# Minibinder design against a bacterial DUF3237 protein

The target is a bacterial protein containing a DUF3237 domain, a domain of unknown function.

Target sequence: MKEVLTIRVAITDCLEVKGKSECARMILFDGTCDCEYFKGKVLPGGVDTQKDLAGKETMLSARYILEGQDSEGQNCRIFIENNGQVDKNGQISAIPHIITDSNALSFLENAELKSTVEGIEGGVLVHIFLMS

The starting design is a helical minibinder of 78 residues: DLEEEIEELERELNPEEERQASALMKFYMIIFRNAARNNGGGDDDEDAEEEYRRKMREYYLEFIKRIIKRRRERERRQ

Folding the sequences together gives this model.
């Protein structure tokens, strides 16, 4: 297990609507990434869509594109979709999916990945691990 | 007192800002509850849980300050 991406997420806005049987939240963010494999920033449009359904777990789906340079210095983009849920005990279970136009980062496509989320001032720190 | 400062600033929020702050608080409650469980070694570690709760409230306070500051800057430009 190796941490391959570390993204500093900065929350810029939080929007919510409560319906009759469910609630939806959109956590808007930007951010940066500066790690061994990639250096760059989150492009406009980063969002974590969360849904509460009565009697069920909170669902989370973060979607964002990073733009920067890979380890070979080539300009590239990384799309990340991180889908998960929060159970009744507060445990987060999330699995990221990555698409990239970088040859150096292509090993992340279709890889077995896992992520953790750490609270920090202004947002969260997202750690993405390659499991194999 | 951290909670007194939060309470004072929350009174300055307009309704839209209150909704934004409430959504962030729910998000941070999820994040910090998960961290406390993973690091605390069980249900009995009240000191670790209280430390995570305090951090959550500190981060929430800084967000409220930022919201109010942005609004004041917009109003000054008009």
């Amino acid at each position: 297990m190796k941490e391959v991406l570390t993204i500093r997420v900065a929350i810029t806005d939080c929007l919510e609507v409560k319906g009759k049987s469910e609630c939806a939240r959109m956590i808007l963010f930007d951010g940066t990434c500066d790690c061994e494999y990639f250096k760059g920033k989150v492009l406009p449009g980063g969002v974590d869509t969360q849904k509460d359904l009565a009697g069920k777990e909170t669902m989370l789906s973060a979607r964002y594109i990073l733009e920067g340079q890979d380890s070979e210095g080539q300009n590239c983009r990384i799309f990340i979709e991180n889908n998960g849920q929060v159970d009744k005990n507060g445990q987060i279970s999330a699995i990221p999916h990555i698409i990239t136009d970088s040859n150096a980062l292509s090993f992340l496509e279709n890889a077995e990945l896992k992520s953790t989320v750490e609270g920090i001032e202004g947002g969260v720190l997202v750690h993405i691990f390659l499991m194999s | 007192d951290l909670e007194e400062e939060i309470e004072e600033l929350e009174r300055e929020l307009n309704p839209e800002e209150e909704r934004q702050a409430s959504a962030l608080m729910k998000f941070y409650m999820i994040i910090f509850r998960n961290a406390a469980r993973n690091n605390g070694g069980g249900d009995d570690d009240e000191d670790a849980e209280e430390e995570y709760r305090r951090k959550m409230r500190e981060y929430y306070l800084e967000f409220i300050k930022r919201i109010i500051k942005r609004r004041r800057e917009r109003e000054r430009r008009q």

The site consists of strands and loops. The target's Ile11, Ile27, Val86, Ile92, Val117 and Val124 provide a hydrophobic surface, bordered by charged residues such as Asp13, Glu16 and Arg25 and by a loop running from Ile120 to Gly123. The binder lays helix 2 across this surface, while helix 3 meets the loop.

All structures and binding effects here are computed estimates that only experiments could confirm. Each candidate is built from and compared with the current lead, the best design up to that point.

## Candidate 1: F63M

F63M is predicted to be deleterious. The binder's Phe63, on helix 3, only grazes the target's Ile11 and Cys14, and with methionine there the complex cannot be modelled reliably. Such light contacts hardly explain the loss, though a rigid ring may support the binder's helices better than a flexible chain. The starting design remains the current lead.

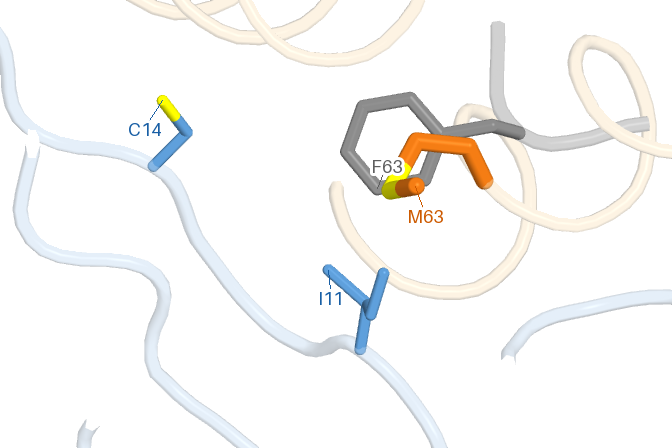
F63M near the target's Ile11 and Cys14, with the old side chain in gray, the new one in orange and target residues in blue. These views use one predicted model apiece and draw its polar contacts as dashes; only those that persist from model to model count as bonds in the text.

## Candidate 2: N38A

With N38A, the design is predicted to bind better. On helix 2 of the binder, Asn38 just brushes the target's Gln91, whereas Ala38 rests against the target's Asn89. A small, helix-favoring residue may fit more easily beside this loop.

The binder also moves. Its Tyr28 gains a hydrogen bond to the backbone of the target's Gly122, while its Gln20 loses one to the target's Asp13. N38A is carried forward.

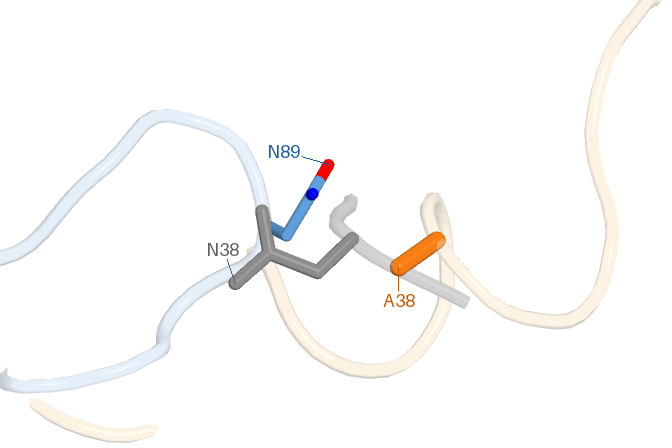
N38A beside the target's Asn89, with the old binder overlaid on the new pose.

## Candidate 3: E18R/Q20R

The pair E18R/Q20R is predicted to be beneficial. Both substitutions lie on helix 2. The binder's Gln20 leans on the target's Thr12, while Arg20 forms a salt bridge with the target's Asp13, pairing opposite charges at the edge of the site. Binder position 18 makes no lasting contact in either form.

The salt bridge is a plausible contributor, but the binder also repositions and neither substitution is tested alone. Both enter the current lead.

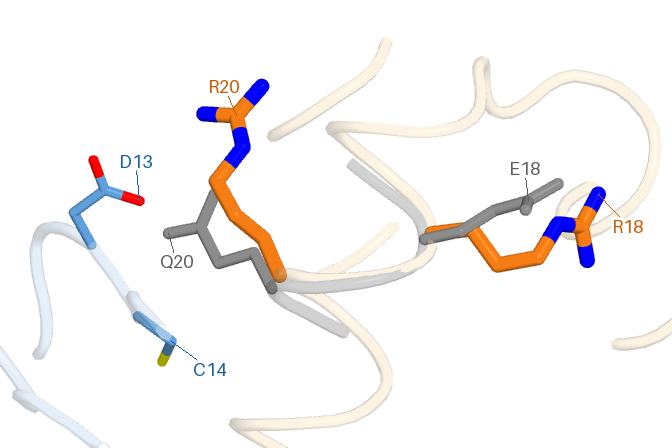
Q20R and E18R with the target's Asp13 and Cys14, the old binder overlaid on the new pose.

## Candidate 4: Y28I/N34Y/R37M

Y28I/N34Y/R37M is predicted to bind much worse. In the current lead, all three helix 2 residues hydrogen-bond to the target's backbone: Tyr28 to Ile120, Gly122 and Gly123, Asn34 to Ile92, and Arg37 to Asn89. Isoleucine and methionine side chains cannot donate such bonds, and tyrosine is far bulkier than asparagine.

The candidate has no dependable binding geometry, and the blame cannot be assigned to one substitution. None is kept.

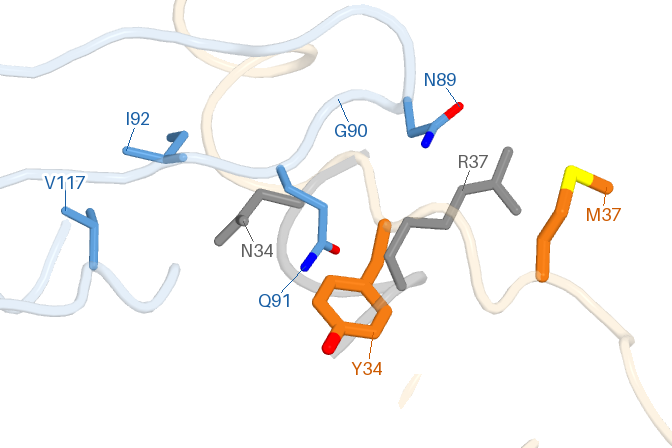
N34Y and R37M near the target's Asn89, Gly90, Gln91, Ile92 and Val117.

## Candidate 5: K26R

Substituting K26R is predicted to be very harmful. The binder's Lys26, on helix 2, forms a salt bridge with the target's Glu16 while lying close to its positively charged Lys18 and Arg25. Arg26 keeps that bridge, but the binder settles differently. Its Tyr28 loses the hydrogen bond to the target's Gly122, and its Ile30 and Ile31 lose contact with the target's Ile92 and Val124, respectively, although Ile31 picks up Ile92.

The larger guanidinium group may be hard to accommodate without disturbing the rest of the helix. Lys26 stays.

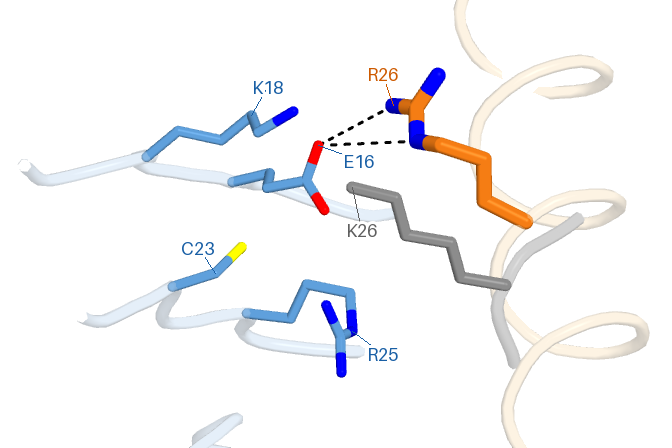
K26R among the target's Glu16, Lys18, Cys23 and Arg25.

## Candidate 6: R66I

R66I is predicted to be strongly deleterious. The binder's Arg66, on helix 3, has only a faint contact with the target's Gly122, and the isoleucine variant cannot be placed with confidence. That contact does not account for so large an effect. One possibility is that this position, near the target's acidic Glu121, suits a long, positively charged side chain. The current lead is unchanged.

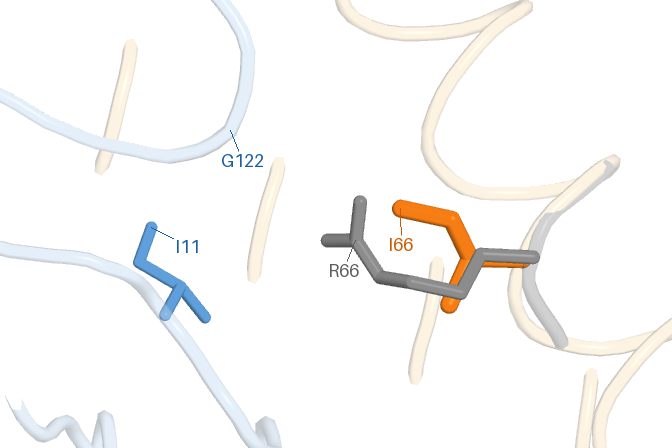
R66I near the target's Ile11 and Gly122, with the variant overlaid on the earlier design's pose.

## Candidate 7: I31F

The prediction for I31F is better binding. In the middle of helix 2, the binder's Ile31 sits against the target's Val117, Glu118 and Val124. Phe31 keeps these contacts and reaches Gly119 as well. Glycine leaves the strand surface open, and a flat ring probably covers it more fully.

As the binder adjusts, its Arg20 trades the salt bridge with the target's Asp13 for a hydrogen bond to the backbone of Ile11, so that bridge appears dispensable. I31F joins the current lead.

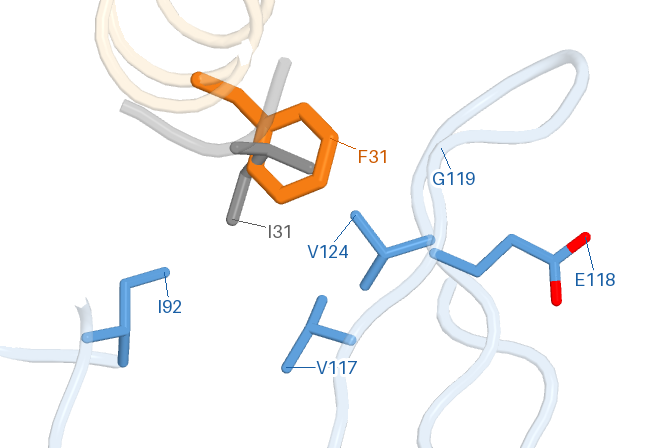
I31F with the target's Ile92, Val117, Glu118, Gly119 and Val124.

## Candidate 8: R37Y/Y59N/R66W

Together, R37Y/Y59N/R66W are predicted to be very harmful. The binder's Arg37 only skims target residues Lys88 to Gly90, but the two helix 3 residues are more engaged. Tyr59 lies along the target's Gly119, Ile120 and Glu121 and hydrogen-bonds to the Gly119 backbone, while Arg66 now forms a salt bridge with Glu121.

No reliable complex emerges for the candidate. Tryptophan cannot supply the charge pairing, which may matter, but the three effects cannot be separated. The set is dropped.

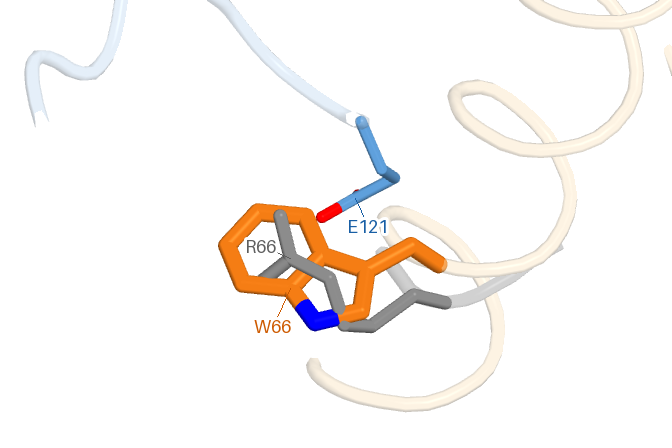
R66W beside the target's Glu121, with the variant overlaid on the earlier design's pose.

## Candidate 9: Y59Q

With Y59Q, much worse binding is predicted. The binder's Gln59 lacks the tyrosine's hydrogen bond to the target's Gly119 and only grazes the stretch from Gly119 to Glu121. The binder's Phe31 also loses contact with the target's Val117, Glu118 and Val124. This suggests that a firm hold on the loop from position 59 helps seat helix 2. Tyr59 is retained.

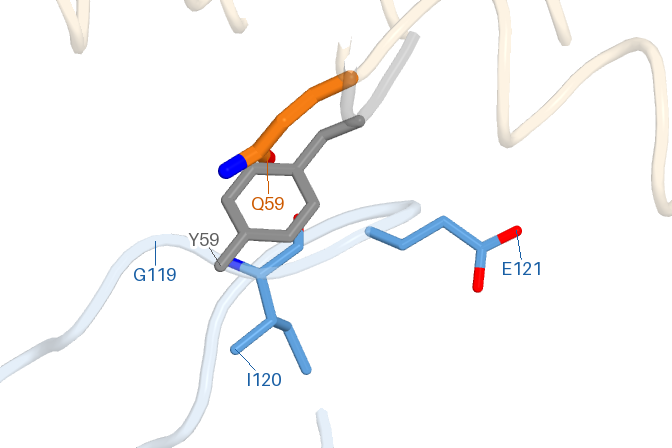
Y59Q alongside the target's Gly119, Ile120 and Glu121.

## Candidate 10: G41Q

G41Q is predicted to be neutral. Position 41 lies in a binder loop, and neither glycine nor glutamine makes sustained contact with the target, which fits the lack of effect. The current lead stays as it is.

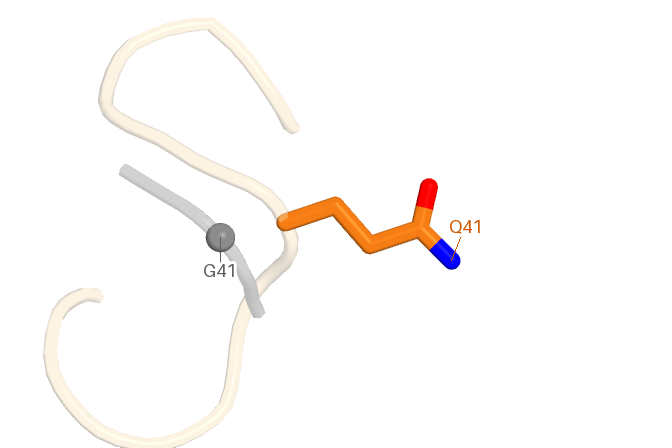
G41Q, with no target residue close enough to be drawn.

## Candidate 11: M29K/N34W/G41Q

The combination M29K/N34W/G41Q is predicted to be helpful. On helix 2, the binder's Asn34 by now touches only the target's Val86. Trp34 spreads across the target's Thr58, Leu60, Val86 and Ile92, a largely nonpolar patch well suited to an indole ring. Binder positions 29 and 41 have no stable target contact before or after.

Since G41Q alone is predicted to be neutral, the tryptophan is the likeliest source of the gain, although it is not separated from M29K. All three are carried forward.

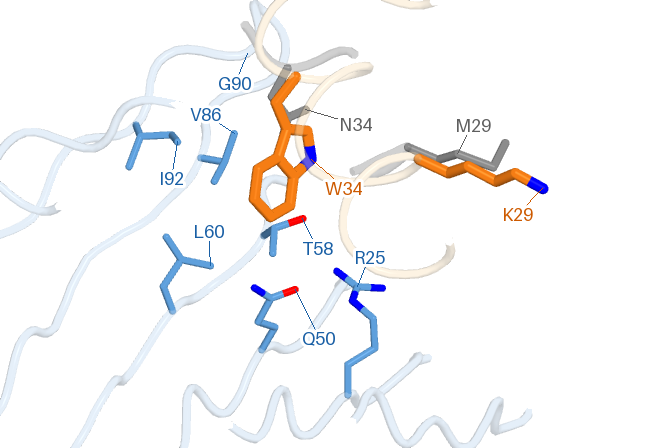
N34W and M29K, with target residues including Thr58, Leu60, Val86 and Ile92.

## Candidate 12: F63Y

F63Y is predicted to be harmless, with no clear gain. Phenylalanine and tyrosine at this helix 3 position both lie against the target's Glu121 and Gly122. Elsewhere, the binder's Arg19 adds a hydrogen bond to the backbone of the target's Thr12. Taken with F63M, this suggests that the ring matters and a hydroxyl is tolerated. The current lead keeps Phe63.

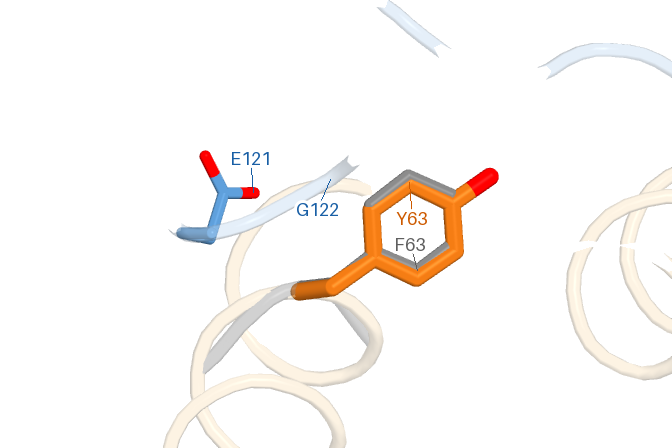
F63Y next to the target's Glu121 and Gly122.

## Candidate 13: R72K

Predicted binding is about the same with R72K. The substitution preserves the positive charge at a helix 3 position that does not engage the target with either side chain. It is not adopted.

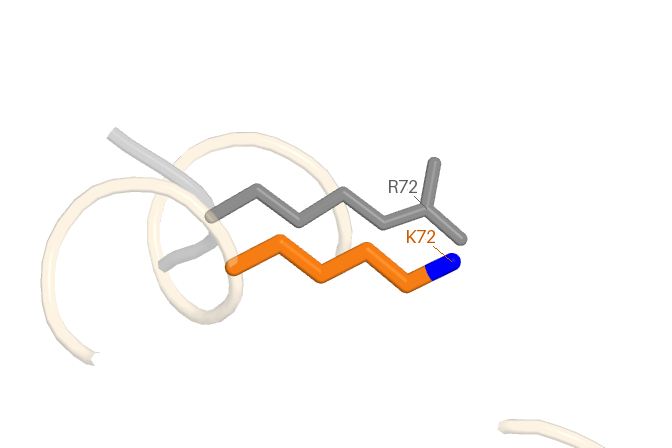
R72K, with no target residue within drawing range.

## Candidate 14: E58Q

A neutral effect is predicted for E58Q. It removes a negative charge from helix 3, where neither Glu58 nor Gln58 holds a contact with the target. The binder's Tyr28 gains a hydrogen bond to the backbone of the target's Gly123, without evident benefit. Glu58 remains.

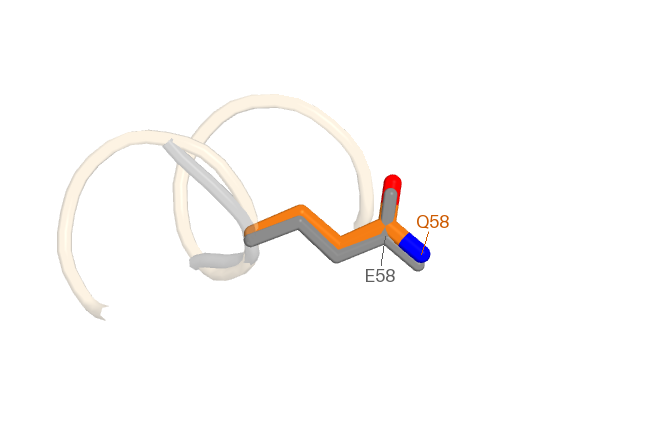
E58Q, shown without target residues because none is near enough.

## Candidate 15: F32H

F32H is predicted to be highly deleterious. The binder's Phe32, on helix 2, just brushes the target's Gly119, yet with histidine the binding mode becomes uncertain. The direct contact explains little. A smaller, more polar ring may give poorer support to neighboring binder residues. The substitution is discarded.

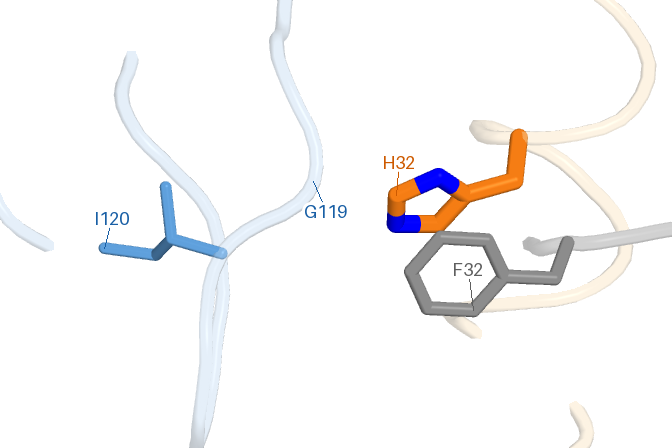
F32H near the target's Gly119 and Ile120.

## Candidate 16: F32Y/Y59N

F32Y/Y59N is predicted to bind about as well as the current lead. The binder's Tyr32 keeps a six-membered ring and lightly touches the target's Gly119 and Ile120. Asn59 gives up the tyrosine's contacts with Gly119, but still lies against Ile120 and Glu121 and hydrogen-bonds to the Glu121 backbone.

Unlike Gln59, then, Asn59 finds another backbone partner, which may explain why it is tolerated here. Whether it needs Tyr32 for this is unknown. Neither substitution is taken up.

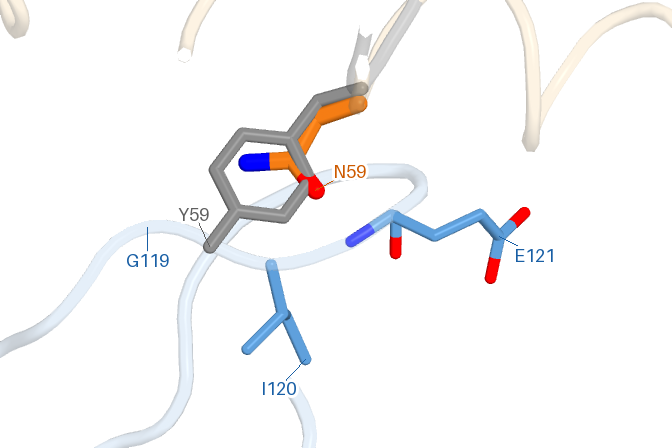
Y59N alongside the target's Gly119, Ile120 and Glu121.

## Candidate 17: I30D

With I30D, the design is predicted to bind far worse. The binder's Ile30, on helix 2, rests against the target's Arg25. Aspartate might seem a natural partner for arginine, but no trustworthy complex is obtained. It offers little nonpolar surface, favors helices poorly and is costly to shield from water, any of which could contribute. Ile30 is kept.

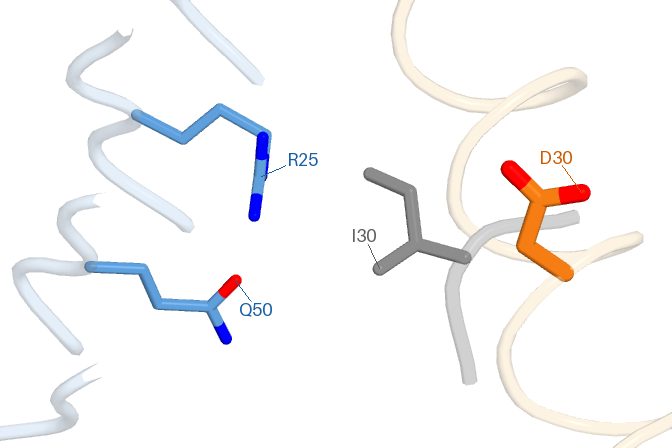
I30D near the target's Arg25 and Gln50.

## Candidate 18: I30R

I30R is predicted to be very harmful. Like isoleucine, the binder's Arg30 touches the target's Arg25, now bringing like charges together, and it adds salt bridges to the target's Glu16 and Asp52. Farther away, the binder's Ala38 loses its contacts with the target's Gly90 and Gln91, and its Arg66 no longer lies snugly against the target's Glu121.

The new bridges apparently do not offset these costs. With both charges disfavored, position 30 seems to prefer an uncharged, hydrophobic side chain. The current lead stands.

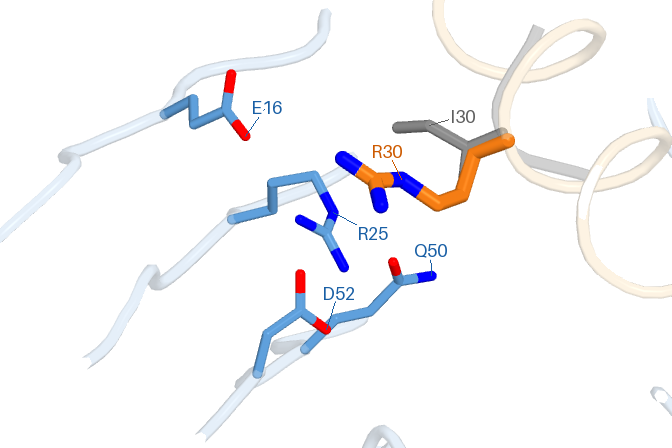
I30R among the target's Glu16, Arg25, Gln50 and Asp52.

## The resulting design

The best design overall is candidate 11, carrying E18R/Q20R/M29K/I31F/N34W/N38A/G41Q. It is predicted to bind much better than the starting design, and its interface is modelled with confidence.

Final sequence: DLEEEIEELERELNPEERRRASALMKFYKIFFRWAARANGQGDDDEDAEEEYRRKMREYYLEFIKRIIKRRRERERRQ

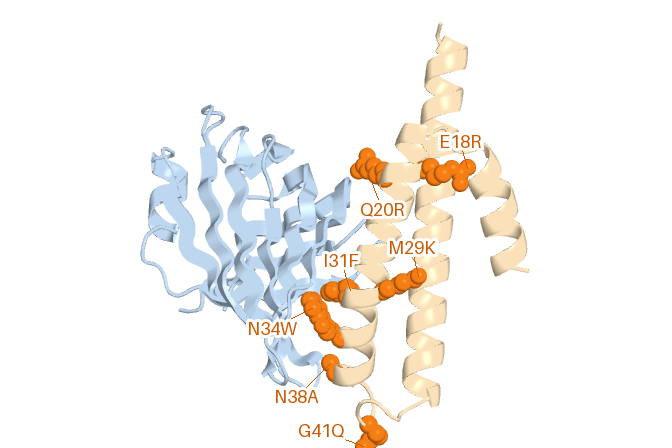
The whole final complex, with the target in pale blue, the binder in pale orange and side chains that differ from the start as orange spheres.

## What this target wants from a binder

The predictions favor a row of aromatic side chains on helix 2. The binder's Phe27 covers the target's Ile11, Ile27 and Val124, Phe31 covers Val117 to Gly119 and Val124, and Trp34 covers Thr58, Leu60, Val86 and Ile92. Hydrophobic binder residues Leu24 and Ile30 flank this row. At one end, a small Ala38 lets the binder's backbone hydrogen-bond to the target's Asn89 and Gln91. At the other, Arg20 reaches the backbone of the target's Ile11.

Around target residues Gly119 to Gly123, the predictions favor side chains that hydrogen-bond to the backbone, as the binder's Tyr28 and Tyr59 do. They also favor phenylalanine or tyrosine at binder positions 32 and 63, and Arg66 opposite the target's Glu121.

The changes predicted to hurt are either charge at binder position 30, arginine at 26, histidine at 32, glutamine at 59, methionine at 63 and isoleucine at 66. A light contact does not make a residue safe to replace, and a new salt bridge does not guarantee a predicted gain. The substitutions tested at binder positions 41, 58 and 72, outside the interface, are predicted to make little difference.